# Fitting a nanobody to ribosomal protein uL30

This site on the bacterial large ribosomal subunit protein uL30 poses a mixed chemical problem. Nonpolar helix side chains lie near charged glutamates and an exposed strand, so a binder must cover greasy surface while satisfying the polar groups around it. All structures and binding effects described here are computed; none is measured in a laboratory.

Target sequence: MWYLTDKKAKAMGKIRITQIRSQINRPKNQKLTLEALGLKKNQQSVEHEETPQIKGMVNKVKHLVKVENV

Starting nanobody: DVQLVESGGGLVQPGGSLRLSCAASGFISSLLYMGWFRQAPGKEREFIGAINTLFGFTYYAVSEKGRFTISRDNSKNTLYLQMNSLRPEDTAVYYCAAQPRGSTTYYIHTNMNYWGQGTLVTVSS

Numbering runs sequentially along each chain, without an antibody scheme. Each mutant is compared with the template, the best design so far.

## The strand and helix faces

What does p.Tyr107Leu do in the binder's CDR3 loop?

Prediction: The mutant is a poorer predicted binder, so Tyr107 stays. Tyrosine lies against target Lys14, Glu47, His48 and Glu49 and hydrogen-bonds to Glu47. Leucine yields no reliable model of the complex, perhaps because it lacks both ring and hydroxyl.

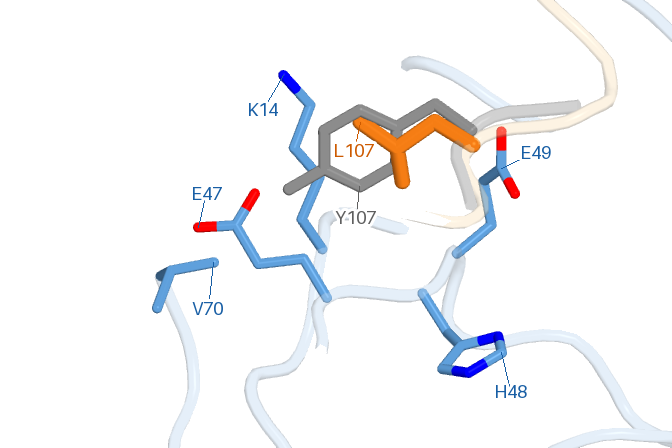
The p.Tyr107Leu swap, with the old side chain gray, the new one orange, and target Lys14, Glu47, His48 and Glu49 blue. The close-ups each come from a single predicted structure, whose polar contacts are dashed; the text counts only contacts that most of the models share.

How does p.Phe55Ile fare in CDR2?

Prediction: This swap is predicted to be advantageous and enters the template. Isoleucine keeps phenylalanine's contacts with target Leu32, Ala36 and Met57 but gives up Thr33. Binder Asn52 gains a hydrogen bond to the target's Ala36 backbone, while framework Tyr60 loses contacts with target Tyr3 and Leu4. A smaller hydrophobic group may seat the loop better against the helices.

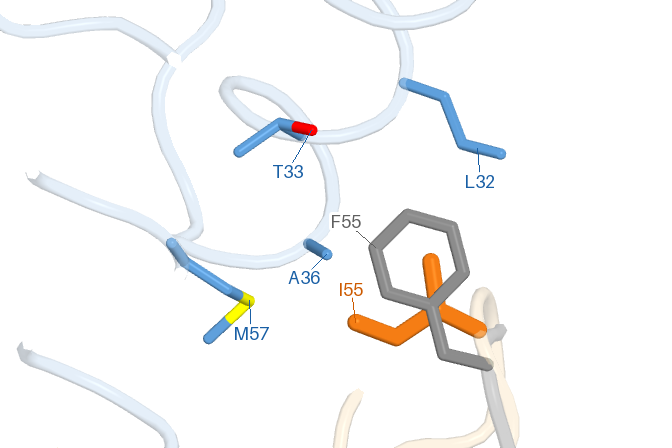
The p.Phe55Ile swap beside target Leu32, Thr33, Ala36 and Met57.

What follows from p.Leu32Asp in CDR1?

Prediction: The result is a far poorer predicted binder, and leucine stays. Binder Leu32 rests on target Ala36, whereas the aspartate mutant cannot be placed with confidence. Alanine's methyl group probably offers little compensation for stripping water from a carboxylate.

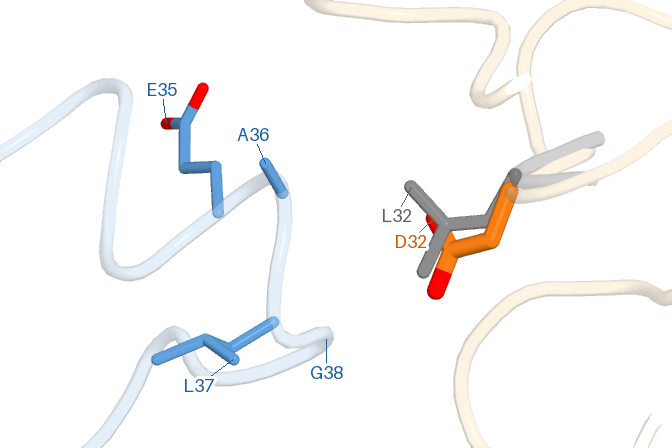
The p.Leu32Asp mutant laid onto the template's pose, near target Glu35, Ala36, Leu37 and Gly38.

What is the effect of p.Leu54Val in CDR2?

Prediction: The mutant is a better predicted binder and becomes the template. Both side chains sit against target Glu35 and Ala36, so the contacts do not explain the gain. Valine, shorter and less flexible, may lose less freedom on settling against the helix.

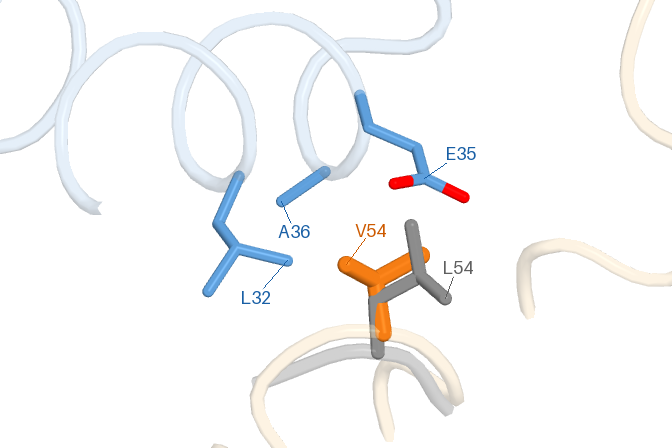
The p.Leu54Val swap beside target Leu32, Glu35 and Ala36.

## CDR3 along the target strand

How does the binder respond to p.Ile108Lys?

Prediction: The swap is predicted to be severely damaging and is dropped. Binder Ile108 hydrogen-bonds through its backbone to target Glu49; with lysine, no dependable bound arrangement emerges. Lysine has the same backbone groups, so that bond alone cannot explain the loss. A nearby glutamate does not guarantee that positive charge helps.

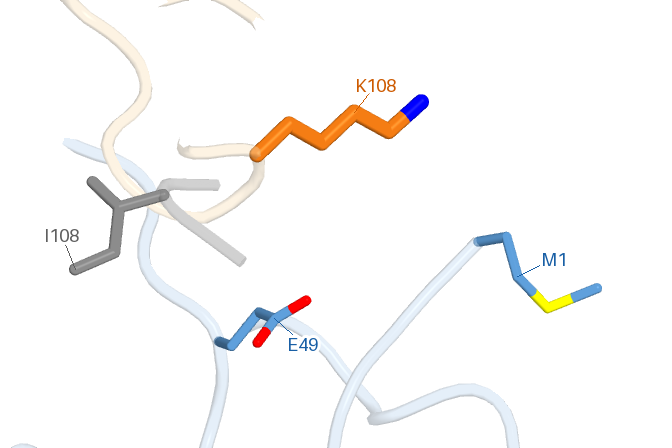
The p.Ile108Lys swap with target Met1 and Glu49.

What happens with p.Tyr106Arg?

Prediction: This mutant is a much poorer predicted binder and is set aside. Binder Tyr106 nestles against target Gly38, Val46 and His48 while its backbone pairs with that of Glu47. Arginine leaves the binding geometry uncertain. A flexible, charged chain is probably a poor substitute for the ring on this surface.

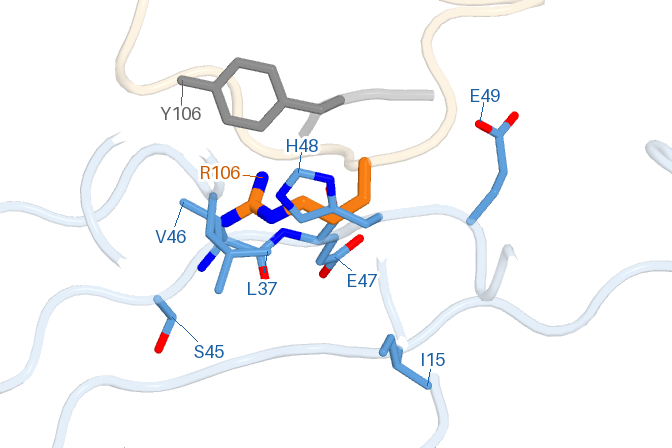
The p.Tyr106Arg mutant laid onto the template's pose, near target Leu37, Val46, Glu47 and His48.

What about p.Tyr106His, which supplies a different ring?

Prediction: Histidine is predicted to be highly damaging, so tyrosine remains. Backbone pairing with target Glu47 and packing against Val46 and His48 survive. However, the contact with target Gly38 disappears, and binder His109 no longer leans on target Glu49. The smaller, more polar ring may fill the space inadequately.

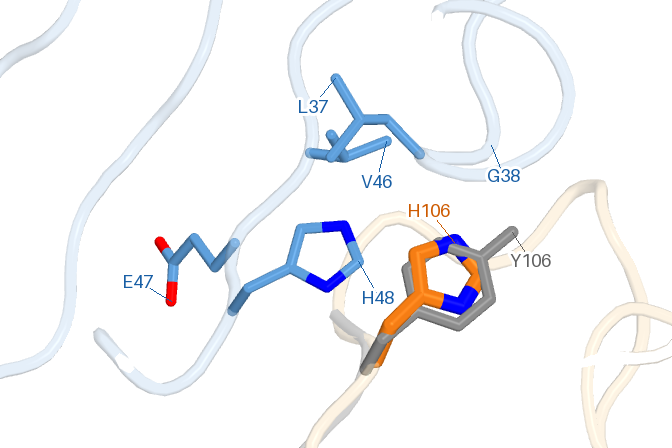
The p.Tyr106His swap beside target Gly38, Val46, Glu47 and His48.

Next door, how does p.Tyr107Thr compare with the template?

Prediction: It is a far poorer predicted binder and is not kept. Threonine only grazes target Lys14 and Glu49, losing tyrosine's broad packing and its hydrogen bond to Glu47. Binder Thr105 gains a hydrogen bond to that glutamate, apparently too little to compensate.

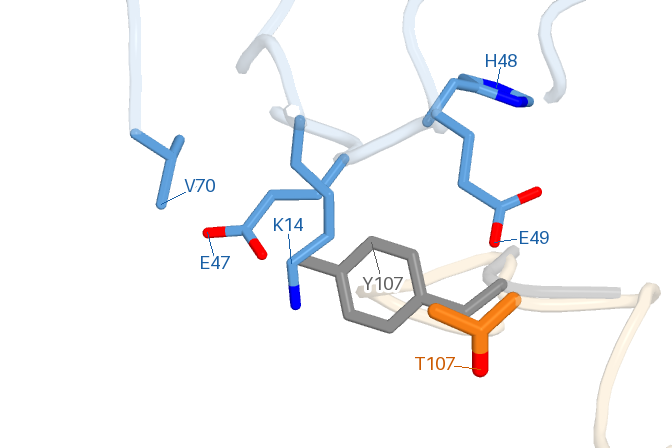
The p.Tyr107Thr swap beside target Lys14, Glu47, His48 and Glu49.

## Across the CDR2 and CDR3 surfaces

What does adding a hydroxyl through p.Phe57Tyr do in CDR2?

Prediction: The swap is predicted to be tolerated, with no clear gain, so the template keeps Phe57. Phenylalanine presses against target Gln53 and Met57, whereas tyrosine merely brushes Met57 and Lys60. The contacts do not reveal why this lighter touch makes so little difference.

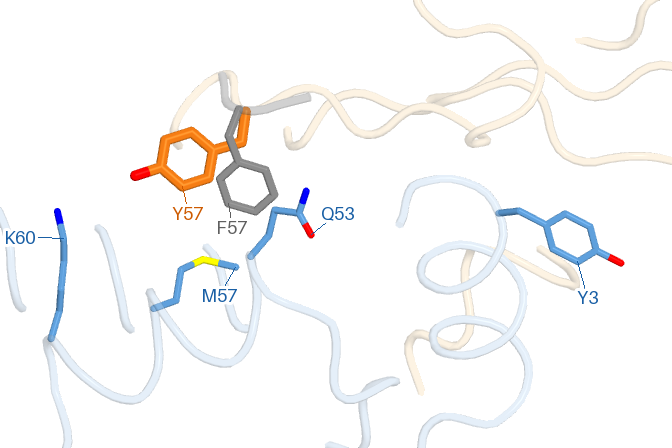
The p.Phe57Tyr swap with target Gln53, Met57 and Lys60.

Back in CDR3, what comes of p.Tyr107Ser?

Prediction: A much poorer predicted binder results, and Tyr107 stays. Serine hydrogen-bonds to target Lys14, and binder Thr105 to target Glu47, but tyrosine's packing along the strand is gone. Together, the leucine, threonine and serine mutants suggest that bulk matters here and that tyrosine supplies it best.

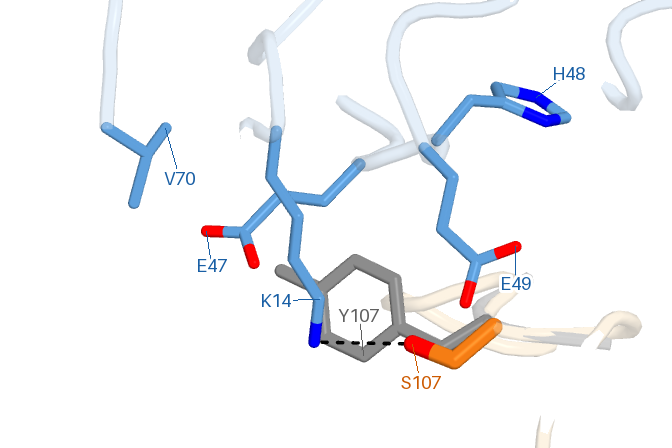
The p.Tyr107Ser swap beside target Lys14, Glu47, His48 and Glu49.

How does p.Ser103Val fare in the same loop?

Prediction: Valine is predicted to be tolerated, leaving the template unchanged. Either residue only skims target Val46, so the added nonpolar surface probably has little to cover.

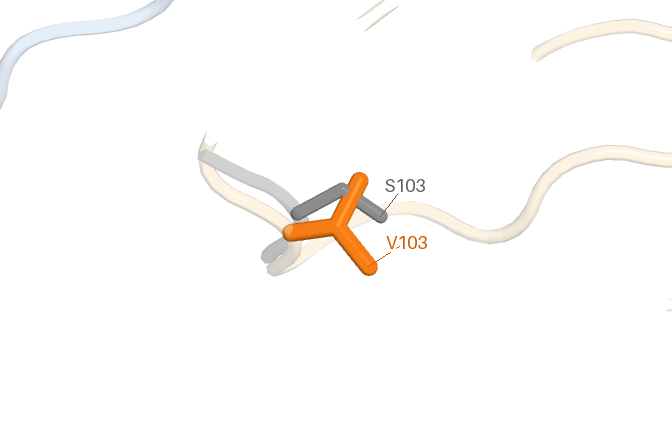
The p.Ser103Val swap, with no target residue close enough to be drawn.

What is the effect of p.Tyr106Gly in CDR3?

Prediction: The swap is predicted to be very damaging and is discarded. Glycine removes the side chain that meets target Gly38, Val46 and His48, and no trustworthy placement results. Its flexibility may also unsettle the backbone pairing with target Glu47.

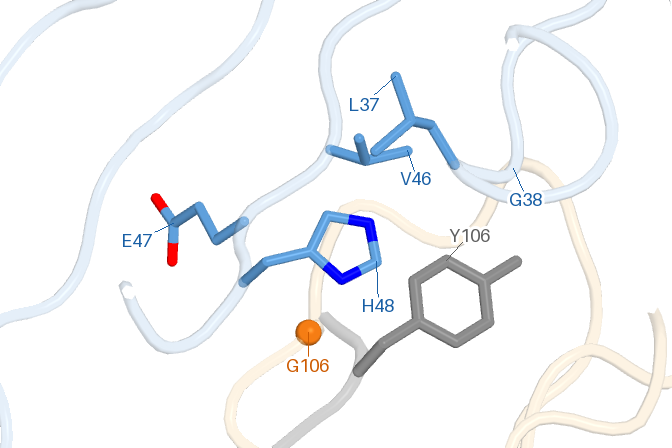
The p.Tyr106Gly swap beside target Gly38, Val46, Glu47 and His48.

What happens with p.Tyr59Asp in CDR2?

Prediction: This mutant is a better predicted binder and takes over as the template. Tyrosine touches target Thr51 and Gln53; aspartate retains only Gln53, and binder His109 loses a hydrogen bond to target Glu49. These losses do not explain the improvement, though a small polar residue may suit the surroundings of the glutamine.

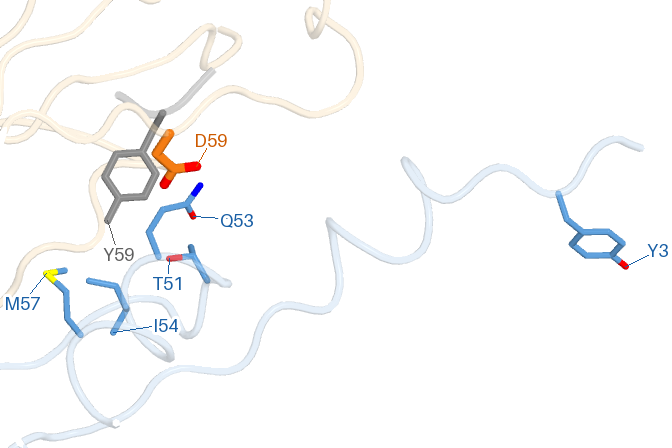
The p.Tyr59Asp swap with target Thr51, Gln53, Ile54 and Met57.

On this template, what does p.Tyr106Ser do in CDR3?

Prediction: Serine is predicted to be damaging and is not adopted. The backbone still pairs with target Glu47, but the ring's contacts with Gly38, Val46 and His48 vanish, while binder Leu32 now reaches target Gly38. Backbone pairing seems to be only part of what tyrosine provides.

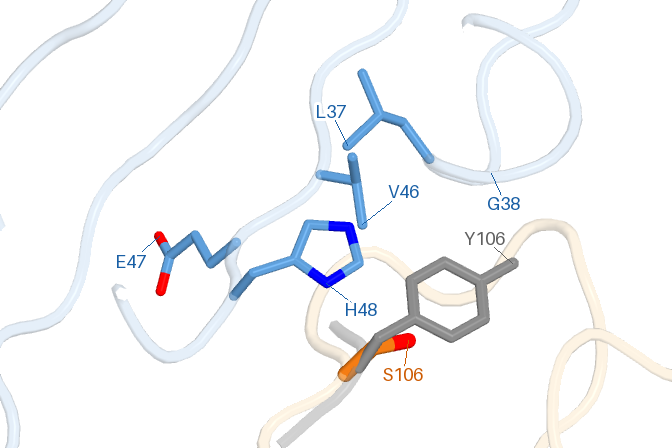
The p.Tyr106Ser swap beside target Gly38, Val46, Glu47 and His48.

How does p.Asn52Phe in CDR2 compare?

Prediction: It gives a poorer predicted binder, so Asn52 stays. Asparagine touches target Ala36 and hydrogen-bonds to its backbone; phenylalanine instead meets target Gln53, Ile54 and Met57. Binder Tyr33 picks up a hydrogen bond to the Ala36 backbone, but binder Leu32 and Phe57 lose their packing against target Ala36 and Gln53, respectively. The bulky ring may win its contacts at its neighbours' expense.

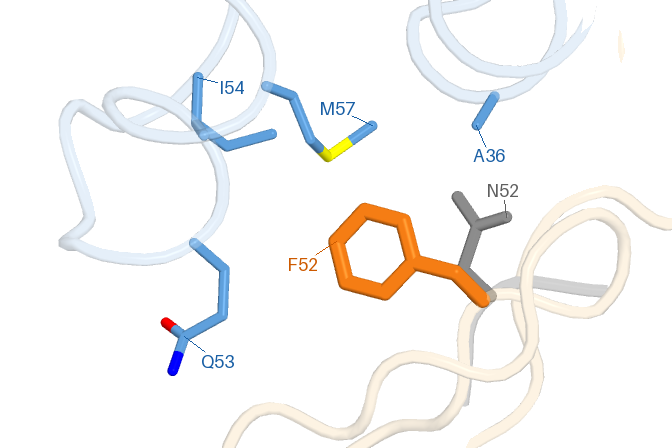
The p.Asn52Phe swap with target Ala36, Gln53, Ile54 and Met57.

What follows from p.Ser103Tyr in CDR3?

Prediction: The swap is predicted to be tolerated, without benefit, and serine is retained. Like serine and valine, tyrosine makes only glancing contact with target Val46, suggesting that this position lies at the rim of the interface.

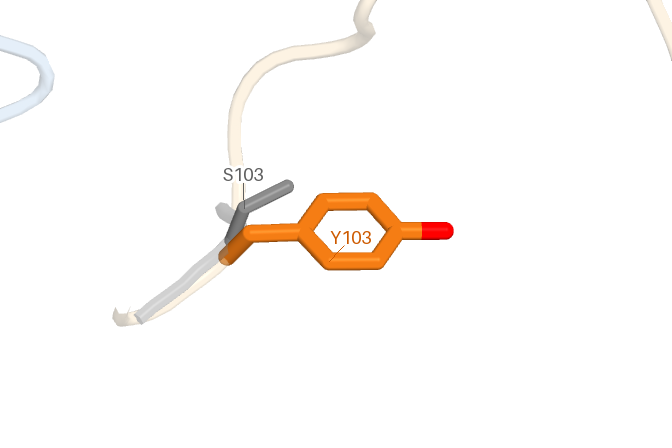
The p.Ser103Tyr swap, with no target residue near enough to be shown.

## The whole interface

The best design carries p.Leu54Val, p.Phe55Ile and p.Tyr59Asp and is a far better predicted binder than the starting nanobody.

Final sequence: DVQLVESGGGLVQPGGSLRLSCAASGFISSLLYMGWFRQAPGKEREFIGAINTVIGFTDYAVSEKGRFTISRDNSKNTLYLQMNSLRPEDTAVYYCAAQPRGSTTYYIHTNMNYWGQGTLVTVSS

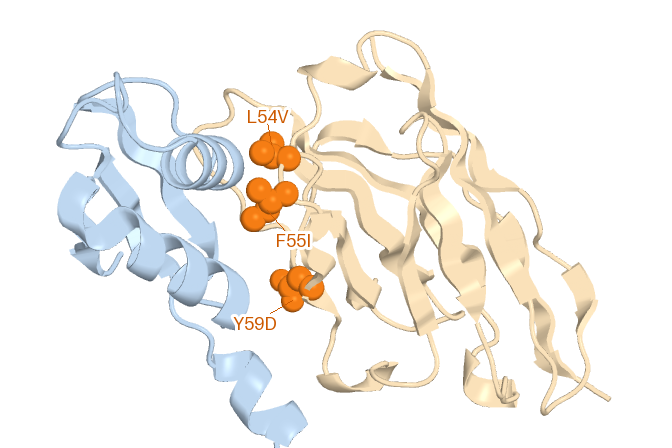
The final complex, with the target pale blue, the binder pale orange, and side chains that differ from the start as orange spheres.

Along the target strand, the predictions favor backbone pairing from binder Thr104 and Tyr106 to target Glu47, supported by tyrosine rings at binder positions 106 and 107. Binder Ile108 and His109 extend the contact to target Glu49.

On the helices, they favor compact hydrophobic side chains, with binder Leu32, Val54 and Ile55 gathered around target Ala36 and binder Asn52 hydrogen-bonding to its backbone. Binder position 57 accepts phenylalanine or tyrosine, and position 59 prefers aspartate to tyrosine. Binder Arg101 forms a modelled salt bridge with target Glu35, although no mutant tests it.

The predictions argue against replacing binder Tyr106 or Tyr107, and against aspartate at binder position 32, lysine at 108 or phenylalanine at 52. Larger side chains at binder position 103 appear tolerated but bring no predicted gain.